# A nanobody at the aromatic face of a PIN domain nuclease

A tryptophan sits in a helix near the start of this target, with a tyrosine beside it and a phenylalanine one turn along. The protein is a PIN domain nuclease from a *Granulicella* toxin-antitoxin system, and the binder is a 123-residue nanobody. Every structure and binding effect here comes from a model's predictions, not from measurement.

Target sequence: MKLLLDSNVLYWSVFDREKLTAKVRELLEADQNELFVSRASLWELSAKASRGGLAMPDSSIRFLLGRVEEIGITTLPIEMSYILKSETLPYHHSDPFDRLIVAQALEEGLTILTSDSDIPRYDAPVIWR

Starting nanobody: QVQLVESGGGLVQAGGSLRLSCAASGATFSRLHMTWFRQAPGKEREFVAAVTSGPGFTTYLPSVKGRFTISRDNAKNTVYLQMSSLKPEDTAVYYCGGQEESIFFEPENMDYWGQGTQVTVSS

Predicted complex (target, then binder):
Amino acid sequence: MKLLLDSNVLYWSVFDREKLTAKVRELLEADQNELFVSRASLWELSAKASRGGLAMPDSSIRFLLGRVEEIGITTLPIEMSYILKSETLPYHHSDPFDRLIVAQALEEGLTILTSDSDIPRYDAPVIWR
Amino acid sequence: QVQLVESGGGLVQAGGSLRLSCAASGATFSRLHMTWFRQAPGKEREFVAAVTSGPGFTTYLPSVKGRFTISRDNAKNTVYLQMSSLKPEDTAVYYCGGQEESIFFEPENMDYWGQGTQVTVSS
């Protein structure tokens, strides 16, 4: 499967795996799955960490990026087509980061790993339990 | 359901110290990220400090870093805020917040709130 980790799932996969469901842990460990994270999510984490709104070593995503590489998670760039697609999504919530990763998942055929209650309201496939 | 109760507020001279406590009841405290916020009159509720569940990472509002220390005691279901070198601008109602799911320490992400405790720093 092609799996897109949202910001929370990425953070927990590195720093607090006990917060993940057994299903998500299984999916992350299965060799046949391709793991992705959006650079939009990395930007969100970086912006929050630098202002104290997220606890990370040295208030930076540098440690997280090292772990992303070690785990074999591919970082995906933000393409203009994702930005344009996000404009047409139903307005289930206003979070621009979540709307962008939904658009990216639809464009790239990805399944989103997320605990968010609003993301399942879009057409992109999601897994948590 | 979780109930949070703050204590330890009071009046203190500038340069002084206070220790705030937030006791939790009714839930698995060890799974919560615990956050202190503060709200001065006419201002929005402001992040002060947080400690994560699990690894126990801490983070601080830049203006309090080095002066305030957050800690947690999972055996006592309590989070503490040790405040030192207090300044008049630290005067506010201090609120304890707890969250299970979100990794971001913002008021809208809190699942549980305490009632607040007043801290007043006189010059």
């Amino acid at each position: 499967m092609k799996l897109l980790l949202d910001s929370n799932v990425l953070y927990w996969s590195v720093f607090d795996r006990e917060k993940l469901t057994a299903k998500v842990r299984e999916l992350l460990e299965a060799d046949q799955n391709e793991l992705f994270v959006s650079r939009a999510s990395l930007w969100e984490l970086s912006a929050k960490a630098s202002r104290g709104g997220l606890a990370m070593p040295d208030s930076s995503i540098r440690f997280l990026l090292g772990r992303v590489e070690e785990i074999g998670i591919t970082t995906l760039p933000i393409e203009m087509s994702y930005i344009l697609k996000s404009e047409t999504l139903p307005y289930h919530h206003s979070d621009p980061f979540d709307r962008l990763i939904v658009a990216q998942a639809l464009e790239e055929g990805l399944t989103i790993l997320t605990s968010d209650s609003d993301i399942p309201r879009y057409d992109a496939p999601v897994i948590w339990r | 359901q979780v109930q949070l109760v703050e204590s330890g507020g009071g009046l203190v001279q500038a340069g002084g110290s206070l220790r705030l406590s937030c006791a939790a009841s009714g839930a698995t405290f060890s799974r919560l990220h615990m956050t202190w916020f503060r709200q001065a009159p006419g201002k929005e509720r402001e992040f002060v400090a947080a400690v994560t569940s699990g690894p126990g990472f801490t983070t601080y509002l830049p203006s309090v870093k080095g002066r305030f220390t957050i800690s947690r005691d999972n055996a006592k279901n309590t989070v503490y805020l040790q405040m030192s070198s207090l300044k008049p601008e630290d005067t506010a109602v201090y609120y304890c917040g707890g969250q299970e799911e979100s990794i971001f320490f913002e008021p809208e992400n809190m699942d549980y709130w305490g009632q607040g405790t007043q801290v007043t720093v006189s010059s």

Residues are numbered sequentially along each chain, not by an antibody scheme. The nanobody's CDR3 loop lies across the target's W12, its helical neighbors and a stretch from E44 to A55, while CDR1 and CDR2 meet the target around F15, D16 and K19. Each swap changes the nanobody, and each design is compared with the working design, the best one so far.

## CDR2 and the flank of CDR3

The first design makes the swap F57L in CDR2, where the phenylalanine rests against the target's F15 and A55. It is predicted to strengthen binding and becomes the working design. Leucine keeps the contact with F15, and the nanobody's E106 now lies against the target's K48. A smaller hydrophobic side chain seems to be enough here.

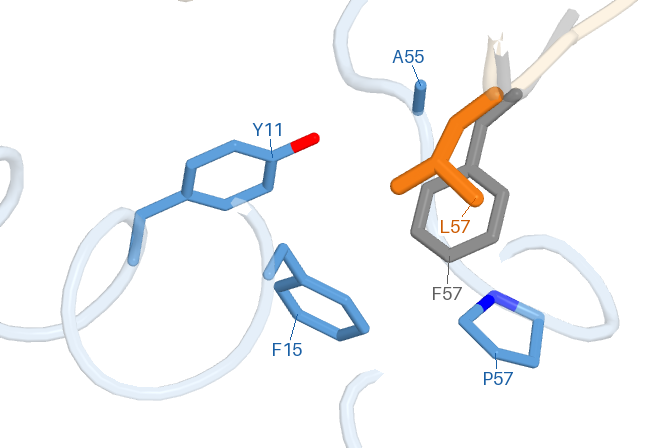
The F57L swap near the target's Y11, F15, A55 and P57, with the old side chain in gray, the new one in orange and target residues in blue. The close-ups each come from a single predicted structure, whose polar contacts are dashed; the discussion ignores those that don't recur across predictions.

Q99I and S102N together change two CDR3 residues that have no lasting contact with the target. The pair is predicted to be harmless but no help, and is not kept. Neither new side chain engages the target, which probably explains the indifference, and E106 loses its extra packing against K48.

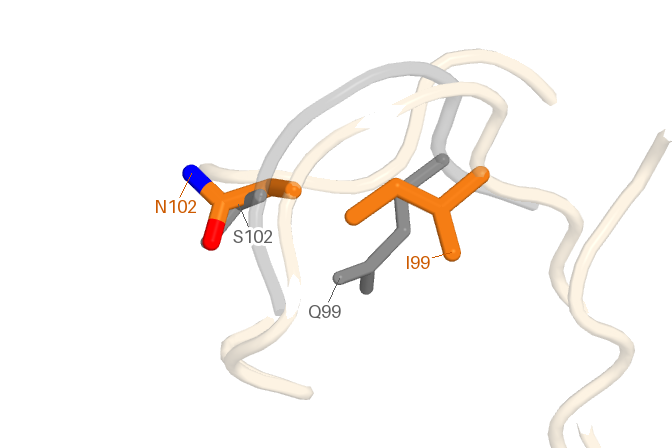
The Q99I and S102N swaps, with no target residue near enough to draw.

## The contacts of CDR2 and the tip of CDR3

The next design combines P55I with I103K. The proline touches the target's D16, and the isoleucine nestles among its N8, Y11, W12 and L54. Affinity is expected to fall sharply, and the model cannot place the nanobody with confidence. A charge pushed against aromatic rings and a leucine is a plausible cause, although the two swaps cannot be separated.

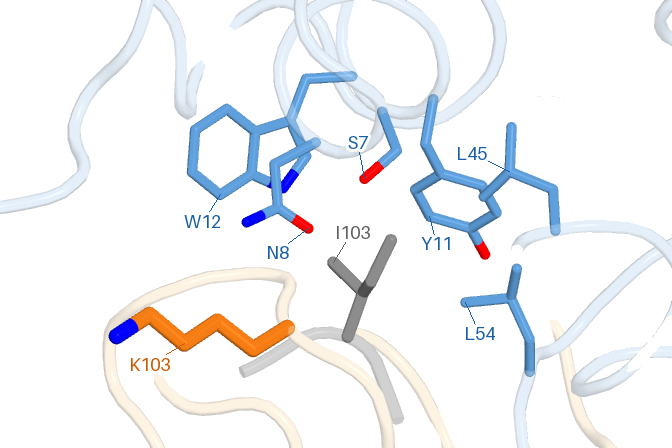
The I103K swap among the target's S7, N8, Y11, W12, L45 and L54.

F105Y adds a hydroxyl to a ring that lies along the target's G53, L54 and A55, at a position whose backbone hydrogen-bonds to that of G53. This design is far inferior by the score, with no reliable binding arrangement. Perhaps the loop offers neither room nor a partner for the hydroxyl.

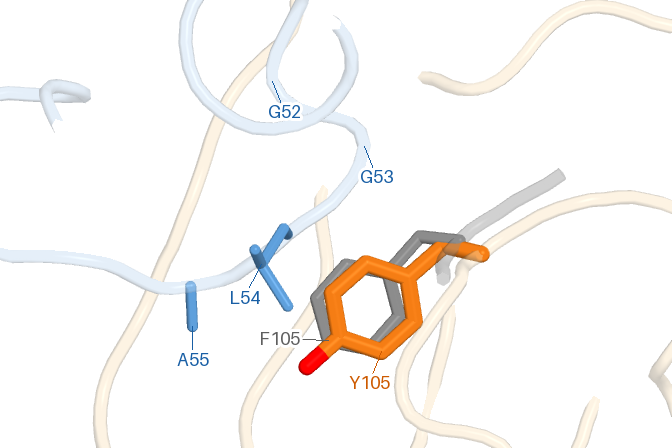
The F105Y swap beside the target's G52, G53, L54 and A55.

Back in CDR2, L57D puts an aspartate in place of the leucine touching the target's F15. It is predicted to be very harmful, and the placement of the nanobody becomes uncertain. A carboxylate would likely give up water here and get little back from the phenyl ring.

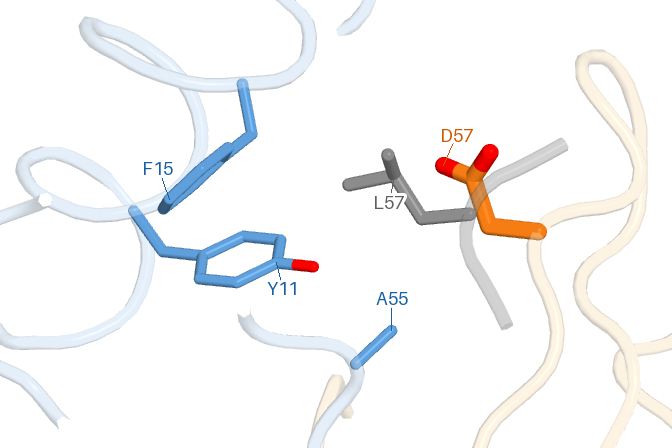
The L57D swap near the target's Y11, F15 and A55.

## The two lysines

H33D and F104W come as a pair. The CDR1 histidine only grazes the target's K19, while the CDR3 phenylalanine sits against its E44, L45, K48 and L54. Together the swaps are expected to enhance affinity, and both join the working design.

D33 forms a salt bridge with K19, though it also comes near the target's like-charged D16. W104 keeps the old contacts and extends to S7. Elsewhere, the nanobody's S53 hydrogen-bonds to K19, and E106 packs less against K48. The charge pairing, the broader ring or both could account for the gain.

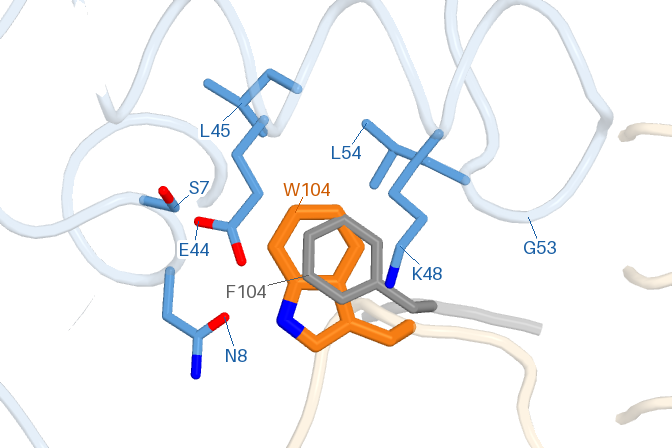
The F104W swap among the target's S7, N8, E44, L45, K48, G53 and L54.

I103Q and E106D alter the isoleucine beside the target's Y11 and W12 and the glutamate that forms a salt bridge with its K48. The prediction is for much weaker binding, and no trustworthy complex emerges. Glutamine may be too polar for the aromatic patch, or aspartate too short to reach the lysine comfortably.

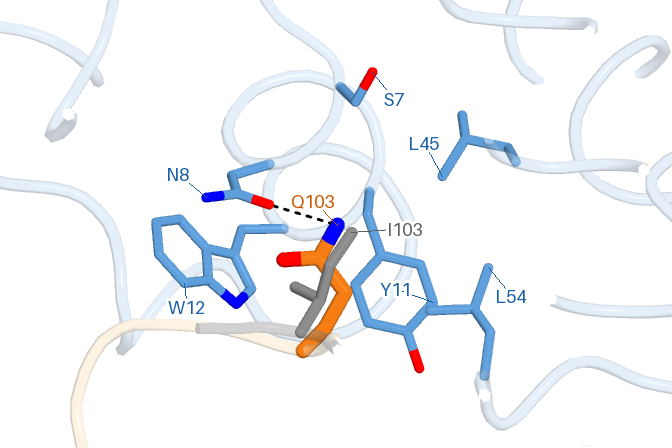
The I103Q swap among the target's S7, N8, Y11, W12, L45 and L54.

## Around the target's Y11, W12 and F15

Another design pairs L57F with I103N. The leucine now touches the target's F15 and A55, and the isoleucine still contacts its N8, Y11, W12 and L54. By the score, this design is inferior.

The restored phenylalanine spreads onto the target's M56 and P57, and the asparagine hydrogen-bonds to N8 and W12. More contacts are evidently no guarantee, possibly because those bonds only replace ones to water. But the design also undoes a favorable swap, so the asparagine cannot be assigned the blame.

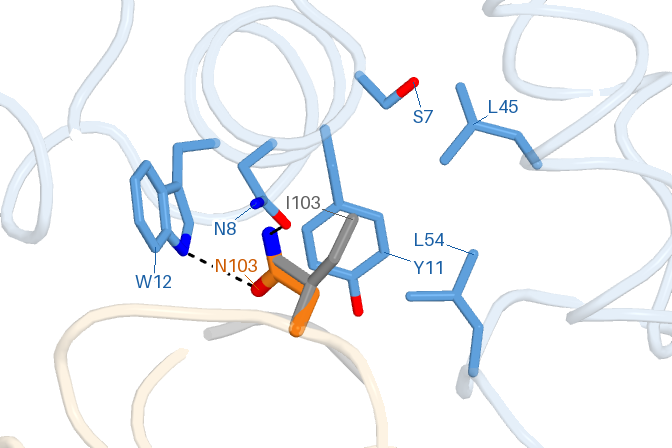
The I103N swap among the target's S7, N8, Y11, W12, L45 and L54.

I103R changes that same isoleucine, with its contacts to the target's N8, Y11, W12 and L54, and nothing else. It is expected to reduce affinity greatly, and the model finds no convincing fit. With no second swap to confuse things, the likely reading is that a long, charged side chain does not suit this mostly nonpolar patch.

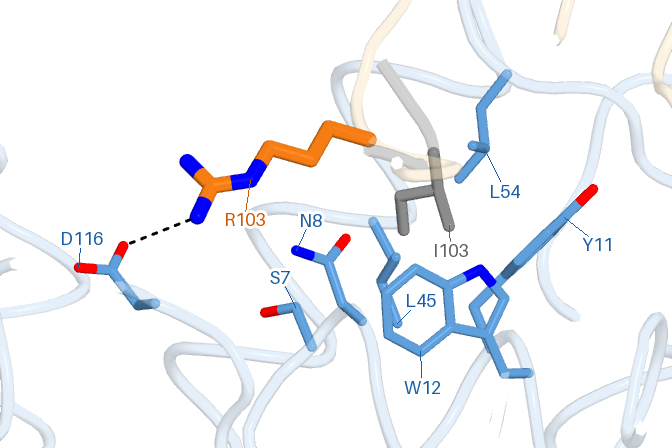
The I103R swap among the target's S7, N8, Y11, W12, L45, L54 and D116.

P55W replaces the CDR2 proline, which at this stage touches the target's F15 and D16. The swap is predicted to be helpful and is carried forward. Tryptophan lies against the target's F15 and F63, hydrogen-bonds to the backbone of V14, and makes a backbone-to-backbone bond with F15. The nanobody's I103 loses touch with L54. The gain plausibly comes from covering more aromatic surface while adding hydrogen-bond donors, which proline lacks.

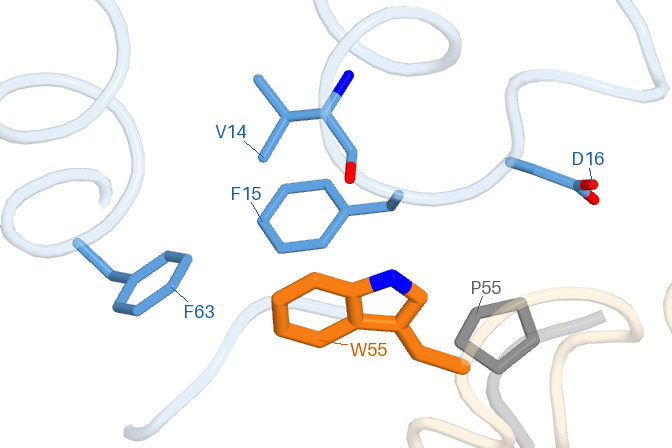
The P55W swap near the target's V14, F15, D16 and F63.

## CDR3 along the target's glycine loop

F105L trades the ring lying on the target's G53, L54 and A55 for a branched side chain. The result is superior by the score and takes over as the working design. Leucine gives up A55 but keeps the other contacts, including the backbone bond to G53. The nanobody's I103 regains the target's L54, while its G54 loses a backbone hydrogen bond to the target's D16. Less bulk may let CDR3 settle more closely against the loop.

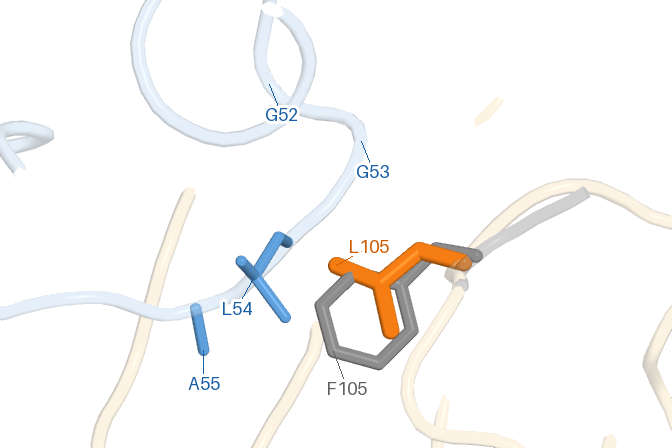
The F105L swap beside the target's G52, G53, L54 and A55.

I103V trims one carbon from the side chain touching the target's N8, Y11, W12 and L54. Expected affinity is essentially unchanged, so isoleucine stays. Valine reaches the same residues and adds a backbone hydrogen bond to N8. Either compact hydrophobic side chain appears to serve.

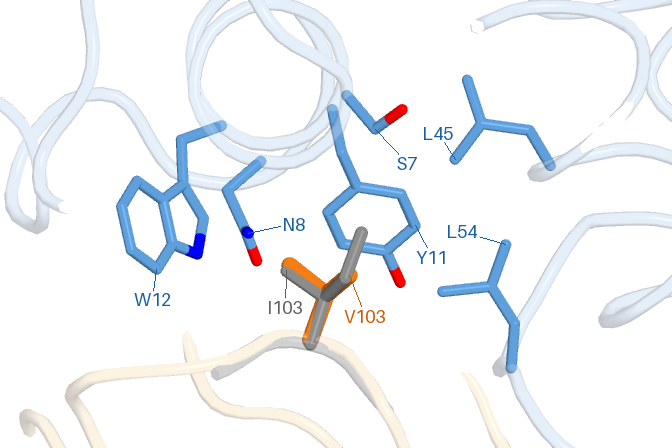
The I103V swap among the target's S7, N8, Y11, W12, L45 and L54.

W104T and E106W change the tryptophan that spans the target's S7, E44, L45, K48 and L54, along with the glutamate paired with K48. This combination is predicted to weaken binding. Threonine touches only K48, and the nanobody's L105 slips off the target's L54. W106 meets the target's R51 and G53 and hydrogen-bonds to the backbone of G52. These new contacts apparently fail to make up for losing both a broad ring and a salt bridge.

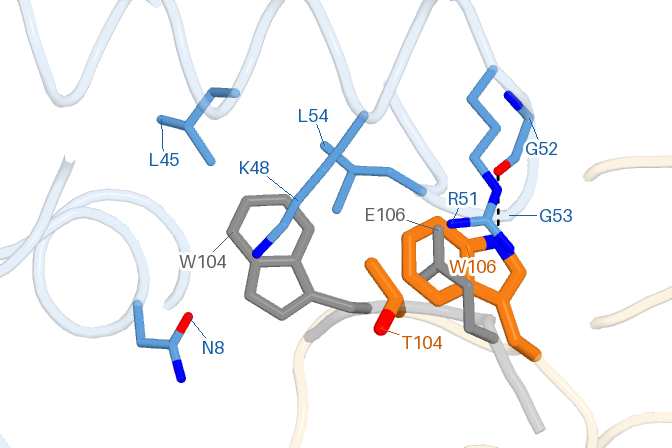
The W104T and E106W swaps near the target's N8, L45, K48, R51, G52, G53 and L54.

## The target's D16, G53 and K48

In CDR2, S53T adds a methyl group to a serine that hydrogen-bonds to the target's D16 and K19. The design is about level by the score, and serine is retained. Threonine bonds to D16 alone. The link to K19 may be dispensable because the nanobody's D33 already pairs with that lysine.

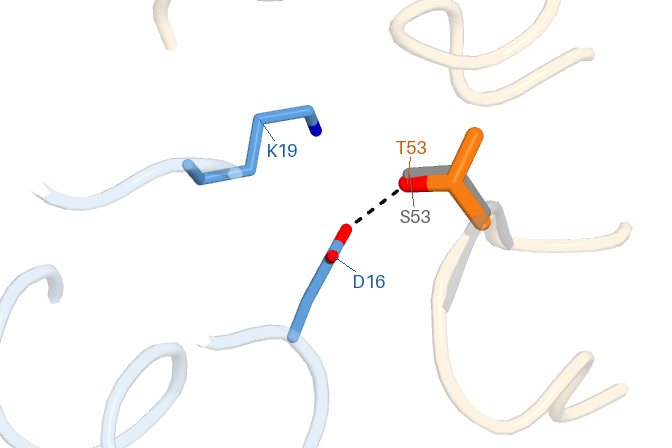
The S53T swap beside the target's D16 and K19.

L105Y puts a tyrosine where leucine contacts the target's G53 and L54 and shares a backbone bond with G53. A large loss of affinity is expected. Tyrosine touches G53, L54 and A55, but the backbone bond is gone, even as the nanobody's T59 picks up contacts with the target's G52 and L54. Since phenylalanine kept that bond, the hydroxyl may be nudging the backbone out of line. Tyrosine has now fared badly here in two backgrounds.

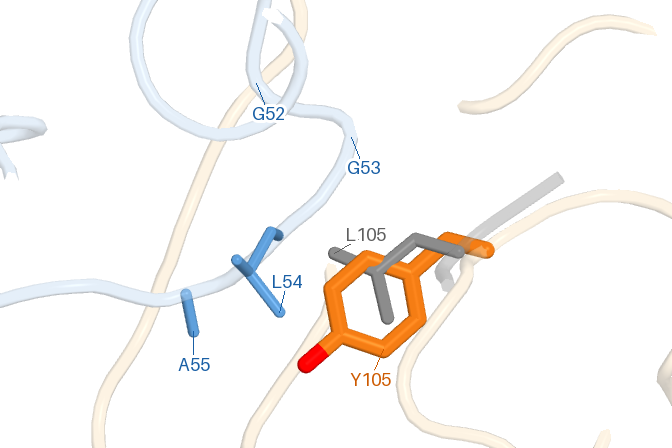
The L105Y swap beside the target's G52, G53, L54 and A55.

E106W, on its own, replaces the glutamate that forms the salt bridge with the target's K48. It is predicted to be harmful and is dropped. The tryptophan touches only the target's G53, seemingly a poor exchange for the charge pair. This swap is therefore costly even with W104 in place.

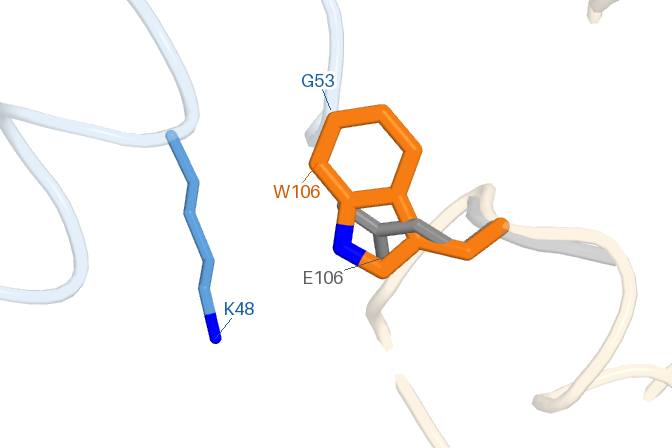
The E106W swap near the target's K48 and G53.

## The whole interface

The best design carries H33D, P55W, F57L, F104W and F105L. It is far superior to the starting nanobody by the score, and its interface is predicted with confidence.

Final nanobody: QVQLVESGGGLVQAGGSLRLSCAASGATFSRLDMTWFRQAPGKEREFVAAVTSGWGLTTYLPSVKGRFTISRDNAKNTVYLQMSSLKPEDTAVYYCGGQEESIWLEPENMDYWGQGTQVTVSS

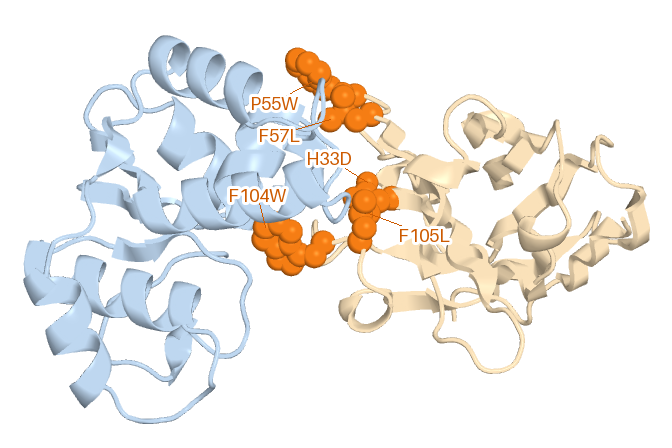
The final complex, with the target in pale blue, the nanobody in pale orange and the side chains that differ from the start as orange spheres.

## What this target wants

The predictions favor a hydrophobic CDR3 tip gathered around the target's L54. Nanobody position 103 suits isoleucine or valine against Y11 and W12. Position 104 holds a broad ring between S7, L45 and K48, though tryptophan's advantage is seen only alongside D33. Position 105 does best with leucine and an intact backbone bond to the target's G53.

In CDR2, they favor covering the target's F15 with tryptophan at position 55 and leucine at 57, while serine or threonine at 53 bonds to D16. Acidic side chains meet the target's two lysines: E106 pairs with K48, and D33, whose separate contribution is unknown, pairs with K19.

The predictions argue against arginine at 103, aspartate at 57, tyrosine at 105 and trading the salt bridge at 106 for bulk. Lysine, glutamine and asparagine at 103 are also suspect, although each appears only with a second swap.